Q: The target is a glycosyltransferase 2-like domain-containing protein from Campylobacter.

Target sequence: MFLSNIMYYNYNDLLIWSKMEKNPLVSIIIPCYNAENFIENCINSIINQTYINYEIICVDDGSTDNTLKILKNLSINNSRLKAYSINHTGIPSVVKNYGLKLAKGEFLLILDSDDMITEYFLEKGIKYFQDNPVDIILYPIKFMFSNNNYKIIGGIYNNSLNISDVNYLGATNKIISGRDAFRFNIYNKLIGFPFYKKTIDKIINFNEESFNGDEYSFREHLLQAKKIAFIDTEFYVYNFNQESITKKIGVHHWDTWKTWFNLEKLAQKHNYEKKLIKKINKIRYSIYYELCIKFNKTEYLFSQNEKNIILNKILENKNHLSRINSIFDFLFYKCKDEKGKYIKFINKYTFYYKKIKGNNVFFEFKTNK

Starting minibinder: SFEEFLDSDDFSGLPDDLTPEQAIAVARSYSPMMIQAVRDSPNSEEEKRRIIRMLRITQRESVEVIRIVFEIQSQ

Predicted starting complex, target first:
Amino acid sequence: MFLSNIMYYNYNDLLIWSKMEKNPLVSIIIPCYNAENFIENCINSIINQTYINYEIICVDDGSTDNTLKILKNLSINNSRLKAYSINHTGIPSVVKNYGLKLAKGEFLLILDSDDMITEYFLEKGIKYFQDNPVDIILYPIKFMFSNNNYKIIGGIYNNSLNISDVNYLGATNKIISGRDAFRFNIYNKLIGFPFYKKTIDKIINFNEESFNGDEYSFREHLLQAKKIAFIDTEFYVYNFNQESITKKIGVHHWDTWKTWFNLEKLAQKHNYEKKLIKKINKIRYSIYYELCIKFNKTEYLFSQNEKNIILNKILENKNHLSRINSIFDFLFYKCKDEKGKYIKFINKYTFYYKKIKGNNVFFEFKTNK
Amino acid sequence: SFEEFLDSDDFSGLPDDLTPEQAIAVARSYSPMMIQAVRDSPNSEEEKRRIIRMLRITQRESVEVIRIVFEIQSQ
């Protein structure tokens, strides 16, 4: 229903009444690092929202370009935007948590500085929260490419996703438990961008142990939610044309194994089925070997002291691995699906065979990515 | 056999104290089975040649991964 059309009612009374009684505050946290080319578009996507009761909390992670200057100018010109700066951490979760501590809203959105949201994103999300007892709404993601092509992915899928091959929505007409959302996500069957309802009993924060700790935290947030819903009419817009060129590999890259180690512990703690825990464990082994390969390929970039730090992180990772899963499970990761059987070699190549024409077996070979 | 390889869940029957040379030998032992399965398939001859070339590349890269991992673990 169109409540902003004041020509049909006393425009001040009805509009003001609706906003005062149904317009909870949304806190939008925007972590920023070297975002001078992106941040204005990101902020404009919020200013253009049909929902107006928001605060924007921009946290600059010690940018070396004009990002902070742009943020300060935007803050002067918009009373709903506040800009903060911290000493550079290089860990997105630290920046997000800083903004979260400042957030006053009943609802939370964490929006990357190089991304955008569609015009009715906040309005439709808040209306859905008010009509339904859910803790998280997942939005589809619109991936924008350089030739104005795009892909839309979101919802629950019947099959595990290969993101490079998917350009359609899964199921979006369901309300599911957080327990099921976690399971579907671990199996690569659930995709979406979260809009959170803030609850006193659940602290929304991000794991700071590694630069990918937010990937752990997103999955933890799913698991902890009672009810999760989907919207399919608005999008989180991810722009591949605006890739950051400022992130260089550092020694902290070799802490990234902690995310999936912690996810295995989380799944065990919540008594998930053995098959799911085994899948997480195989991902952990894959990450260990990929980090070894990464170190071999990039060690020339590091001092001897830095190499020693990285080797200690690799050994720490290894000490948490069981001897039952061997390097060969990484070299020849075997899988089955509805279409056939396949082997992933070193998480880089897929050797696929299937029985399509009666009992005939055909082979395909693909490079992943 | 290749079908037995595909139907196994994991490598739990392998010793957990393999030397690099032993691990390389194990990794090399699977390529002939996969190559022969492709040769016996109804794929076109052009596809067979491409797939066999890629299987040989993956074997070489797998051997290199084994060397990298064991060298790191020895430090």

A: All structures and outcomes here are computed rather than measured, so real binding may differ.

Q: The first round changes binder methionine 34 to phenylalanine. In helix 2, it touches the target's Phe332, Phe345 and Phe351. What happens?

A: The modelled interaction gets stronger, making this the current lead. Phe34 keeps those neighbors and adds target Ile343, though binder Glu61 loses target Ile346. A broad ring probably fills this aromatic patch better than a flexible chain.

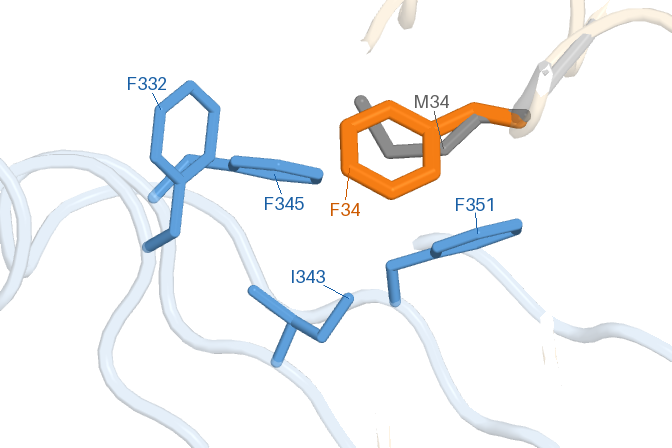
Methionine 34 to phenylalanine, with the old side chain gray, the new one orange, and target Phe332, Ile343, Phe345 and Phe351 blue. Each close-up shows one of several predicted models, with close polar atoms joined by dashes; some don't hold up in repeat predictions, and the text doesn't count them.

Q: What about valine 38 to tyrosine? This helix 2 residue rests against target Phe351 and Phe363.

A: That is computed to be strongly unfavorable and is discarded. The binder can no longer be placed with confidence, perhaps because tyrosine is too bulky for the space.

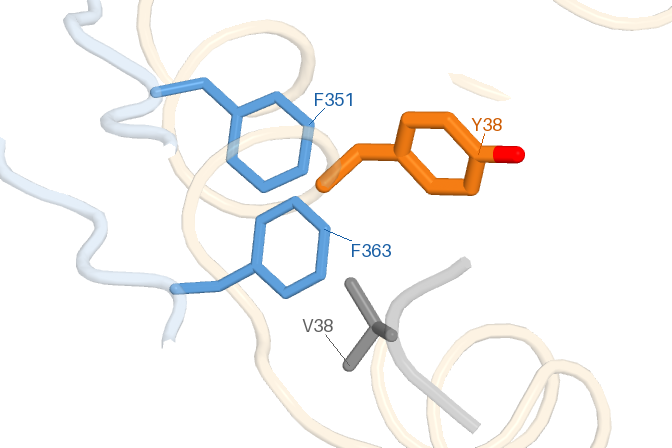
Valine 38 to tyrosine, overlaid on the earlier pose beside target Phe351 and Phe363.

Q: And valine 38 to alanine, at that same spot, with isoleucine 68 to methionine, in helix 3 against target Asn296?

A: The predicted interaction is about level, so the current lead stays. Ala38 makes no consistent contact, while Met68 extends to target Cys292 and Ile293 as well as Asn296. A loss and a gain may cancel, or neither may matter much.

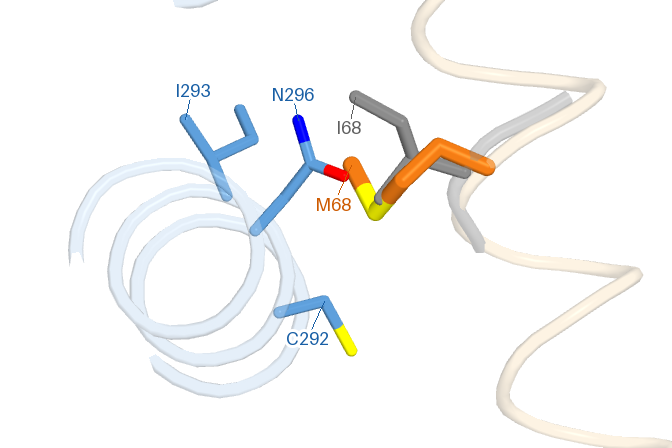
Isoleucine 68 to methionine, with target Cys292, Ile293 and Asn296.

Q: Binder Leu14, in the loop after helix 1, lies against target Phe328. How does leucine 14 to glutamate fare?

A: It weakens the modelled interaction and is dropped. Glu14 only grazes target Ser326. Losing nonpolar cover over Phe328 apparently outweighs a new salt bridge between binder Asp16 and target Arg323.

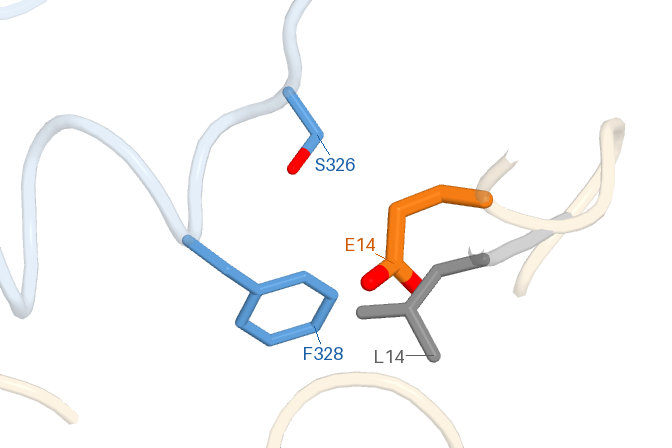
Leucine 14 to glutamate, with target Ser326 and Phe328.

Q: Next come serine 12 to glutamine, in that loop, and serine 31 to phenylalanine, in helix 2. Neither serine reliably touches the target.

A: The pair is computed to be favorable, and both enter the current lead. Gln12 remains out of contact, whereas Phe31 meets target Phe332 and Phe345. Extending the aromatic cluster is the likelier explanation, though neither substitution is tested alone.

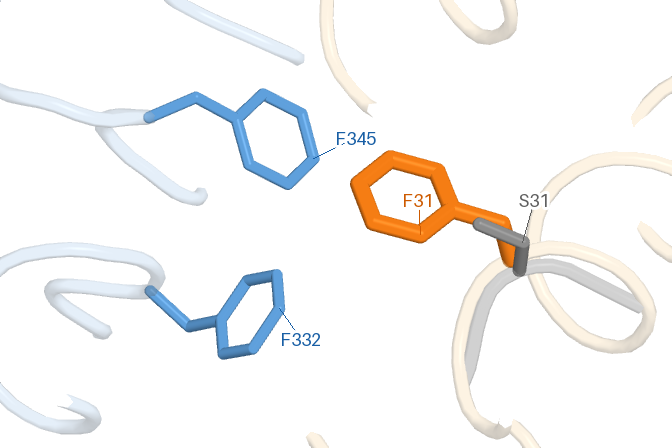
Serine 31 to phenylalanine, with target Phe332 and Phe345.

Q: In helix 3, binder Ser62 just brushes target Leu331 and Ile346. What does serine 62 to aspartate do?

A: The modelled interaction gets much weaker, so serine stays. Asp62 contacts Ile346 and hydrogen-bonds to the backbone of target Asn347, but the binder shifts, and its Phe2 leaves target Phe351 and Phe363. A charge is probably costly to bury among these nonpolar neighbors.

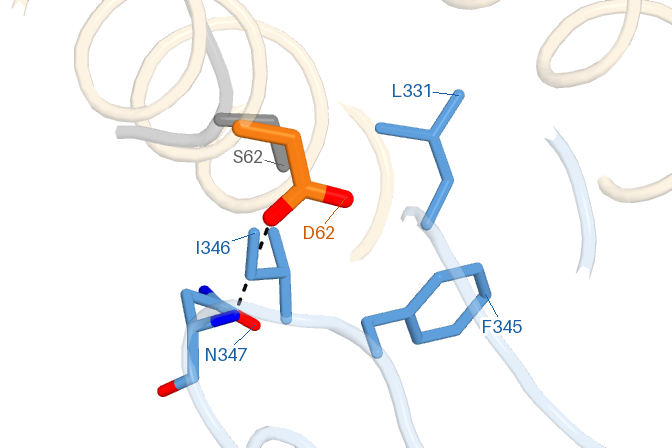
Serine 62 to aspartate, with target Leu331, Phe345, Ile346 and Asn347.

Q: Now take serine 8 to alanine, glutamate 61 to asparagine and serine 62 to alanine, the last beside Leu331 and Ile346 again. Loop residue Ser8 hydrogen-bonds to target Lys334; Glu61, in helix 3, forms a salt bridge with target Lys348 and a hydrogen bond with Tyr349.

A: Little changes in the predicted interaction, and none is kept. Ala8 retains only the backbone bond, Asn61 keeps the Tyr349 bond without the salt bridge, and Ala62 still brushes its neighbors. New backbone bonds from the binder's loop to target Asn325 may offset the losses.

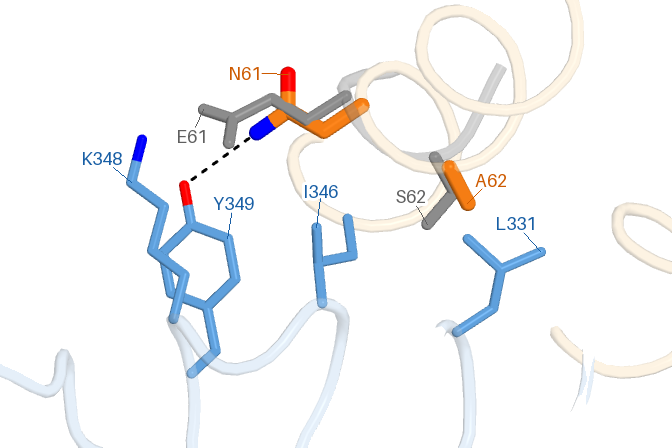
Glutamate 61 to asparagine and serine 62 to alanine, with target Leu331, Ile346, Lys348 and Tyr349.

Q: What of glutamine 75 to arginine, at the binder's tail, which has no lasting target contact?

A: It is computed to be neutral and is left out. Arg75 forms a salt bridge with target Glu299 and touches Leu311, but a charge pair at a probably mobile, exposed end may be worth little.

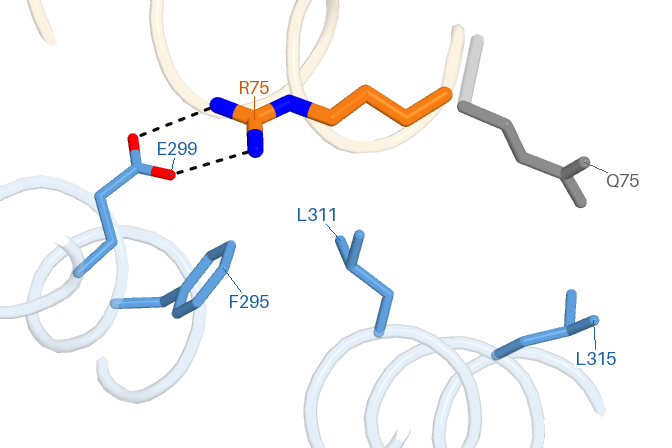
Glutamine 75 to arginine, with target Phe295, Glu299, Leu311 and Leu315.

Q: Another round pairs leucine 6 to phenylalanine with serine 62 to threonine. Leu6, in helix 1, touches target Lys341, Ile343 and Tyr353, and Ser62 skims Leu331 and Ile346.

A: The modelled interaction holds steady, and so does the current lead. Phe6 trades Tyr353 for target Tyr342, and Thr62 settles against Leu331. Contacts seem mostly rearranged, and position 62 appears to tolerate small, uncharged residues.

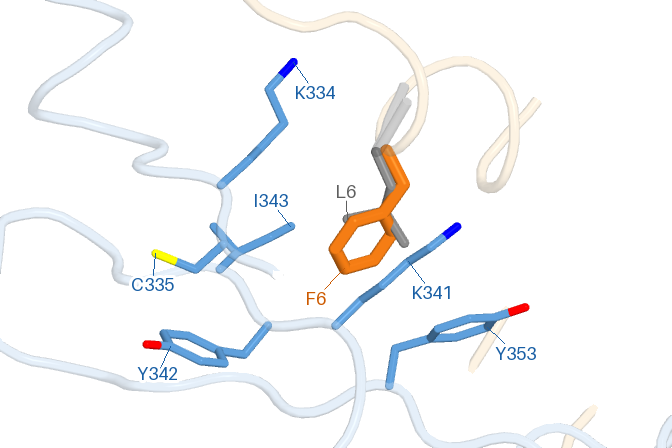
Leucine 6 to phenylalanine, with target Lys334, Lys341, Tyr342, Ile343 and Tyr353.

Q: Suppose leucine 6 to phenylalanine, with those same starting neighbors, joins threonine 58 to valine and glutamine 73 to glutamate in helix 3. Thr58 touches target Phe345 and Tyr349; Gln73 hydrogen-bonds to target Tyr288 and lies against Lys318.

A: Together they strengthen the modelled interaction and become the current lead. Phe6 meets target Lys334, Lys341, Tyr342 and Ile343. Val58 adds target Phe365, while Glu73 keeps the Tyr288 bond and gains a salt bridge with Lys318. Since Phe6 brought no gain alongside Thr62, the benefit may come from removing a hydroxyl among aromatic rings or from the charge pair, but neither is isolated.

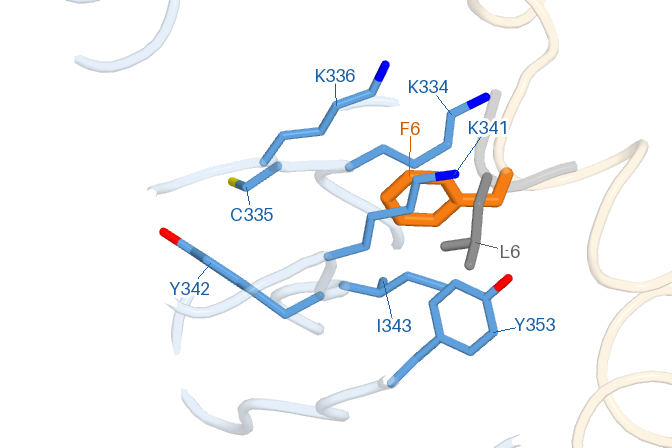
Leucine 6 to phenylalanine, shown with target Lys334, Lys341, Tyr342, Ile343 and Tyr353.

Q: How about leucine 14 to glutamine, arginine 50 to proline and serine 62 to asparagine? Leu14 covers target Phe328 and now forms a backbone bond with Asn325. Arg50, in helix 3, hydrogen-bonds to the backbone of target Phe365, and Ser62 touches Leu331.

A: This set is computed to be very unfavorable and is set aside. Gln14 and Pro50 lose their target contacts, while Asn62 stays against Leu331. A polar residue at 14 plausibly hurts again, and proline can disrupt a helix, but Asn62 could also contribute.

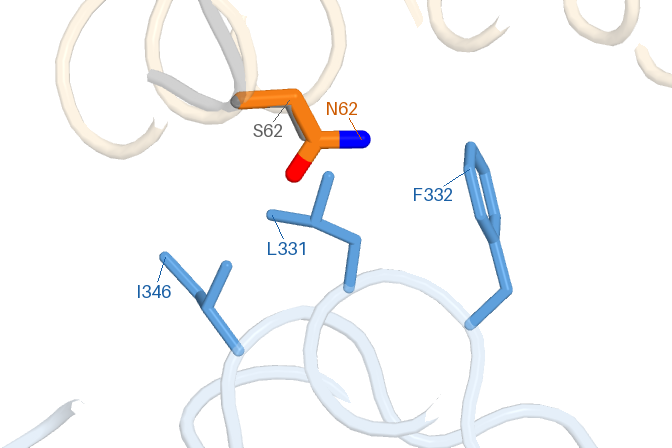
Serine 62 to asparagine, with target Leu331, Phe332 and Ile346.

Q: Consider leucine 18 to lysine with valine 69 to leucine. Loop residue Leu18 leans on target Phe328, and Val69, in helix 3, sits against target Tyr289, Cys292 and Ile327.

A: The modelled interaction becomes far weaker, and neither is adopted. Lys18 loses contact with the target, and the backbone bond from binder Pro15 to target Asn325 disappears. Leu69 keeps valine's neighbors. Uncovering Phe328 is the more evident cause, although crowding at 69 remains possible.

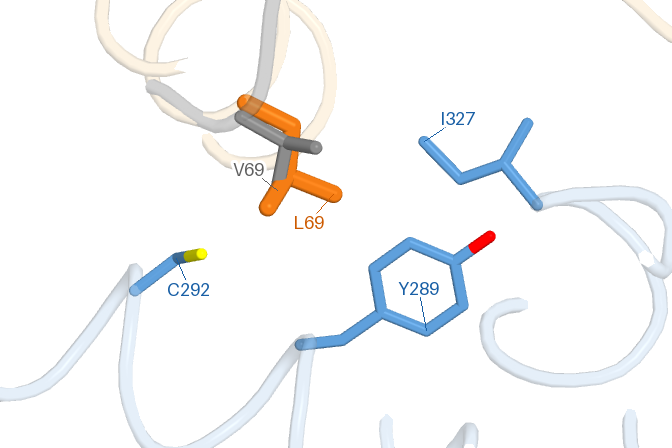
Valine 69 to leucine, with target Tyr289, Cys292 and Ile327.

Q: And valine 26 to isoleucine, where helix 2 touches target Phe328?

A: The predicted interaction is essentially unchanged, so valine remains. Ile26 touches the same ring, suggesting that either branched side chain suffices. A salt bridge appears between binder Glu3 and target Lys341, without evident benefit.

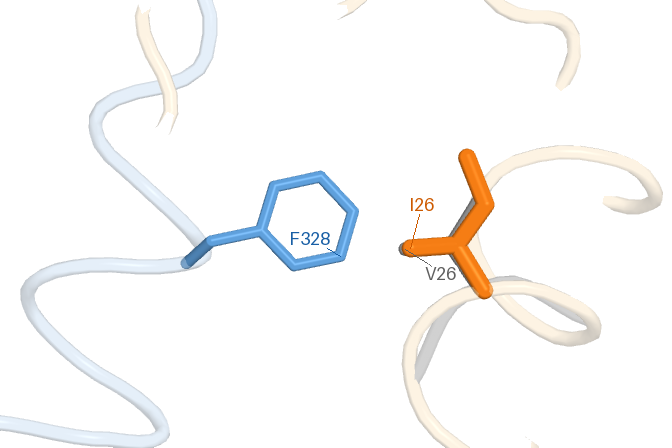
Valine 26 to isoleucine, with target Phe328.

Q: Which design comes out best overall?

A: The one carrying the binder's Phe6, Gln12, Phe31, Phe34, Val58 and Glu73. Its modelled interaction is much stronger than the starting design's, and its interface is predicted with confidence.

Final sequence: SFEEFFDSDDFQGLPDDLTPEQAIAVARSYFPMFIQAVRDSPNSEEEKRRIIRMLRIVQRESVEVIRIVFEIESQ

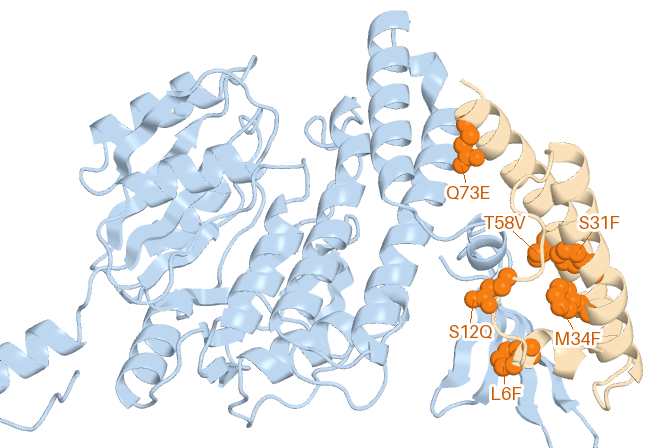
The final complex, with the target pale blue, the binder pale orange, and side chains that differ from the start as orange spheres.

Q: What does this target want from a binder?

A: The predictions favor broad nonpolar cover of its aromatic surface. Binder Phe34, and probably Phe31, suit the patch around target Phe332. Binder Phe11, Leu14, Leu18 and Val26 surround target Phe328. In helix 3, Ile51, Leu55 and Val58 meet the strands bearing target Phe345 and Phe365, while Val65, Val69 and Ile72 lie along the target's helices. A negative charge at 73 complements target Lys318, though other added salt bridges bring no clear predicted gain.

They also favor a compact residue at 38 and a small, uncharged one at 62. Avoid tyrosine at 38, aspartate at 62 and polar replacements for Leu14; on less direct evidence, avoid lysine at 18 and proline at 50 too.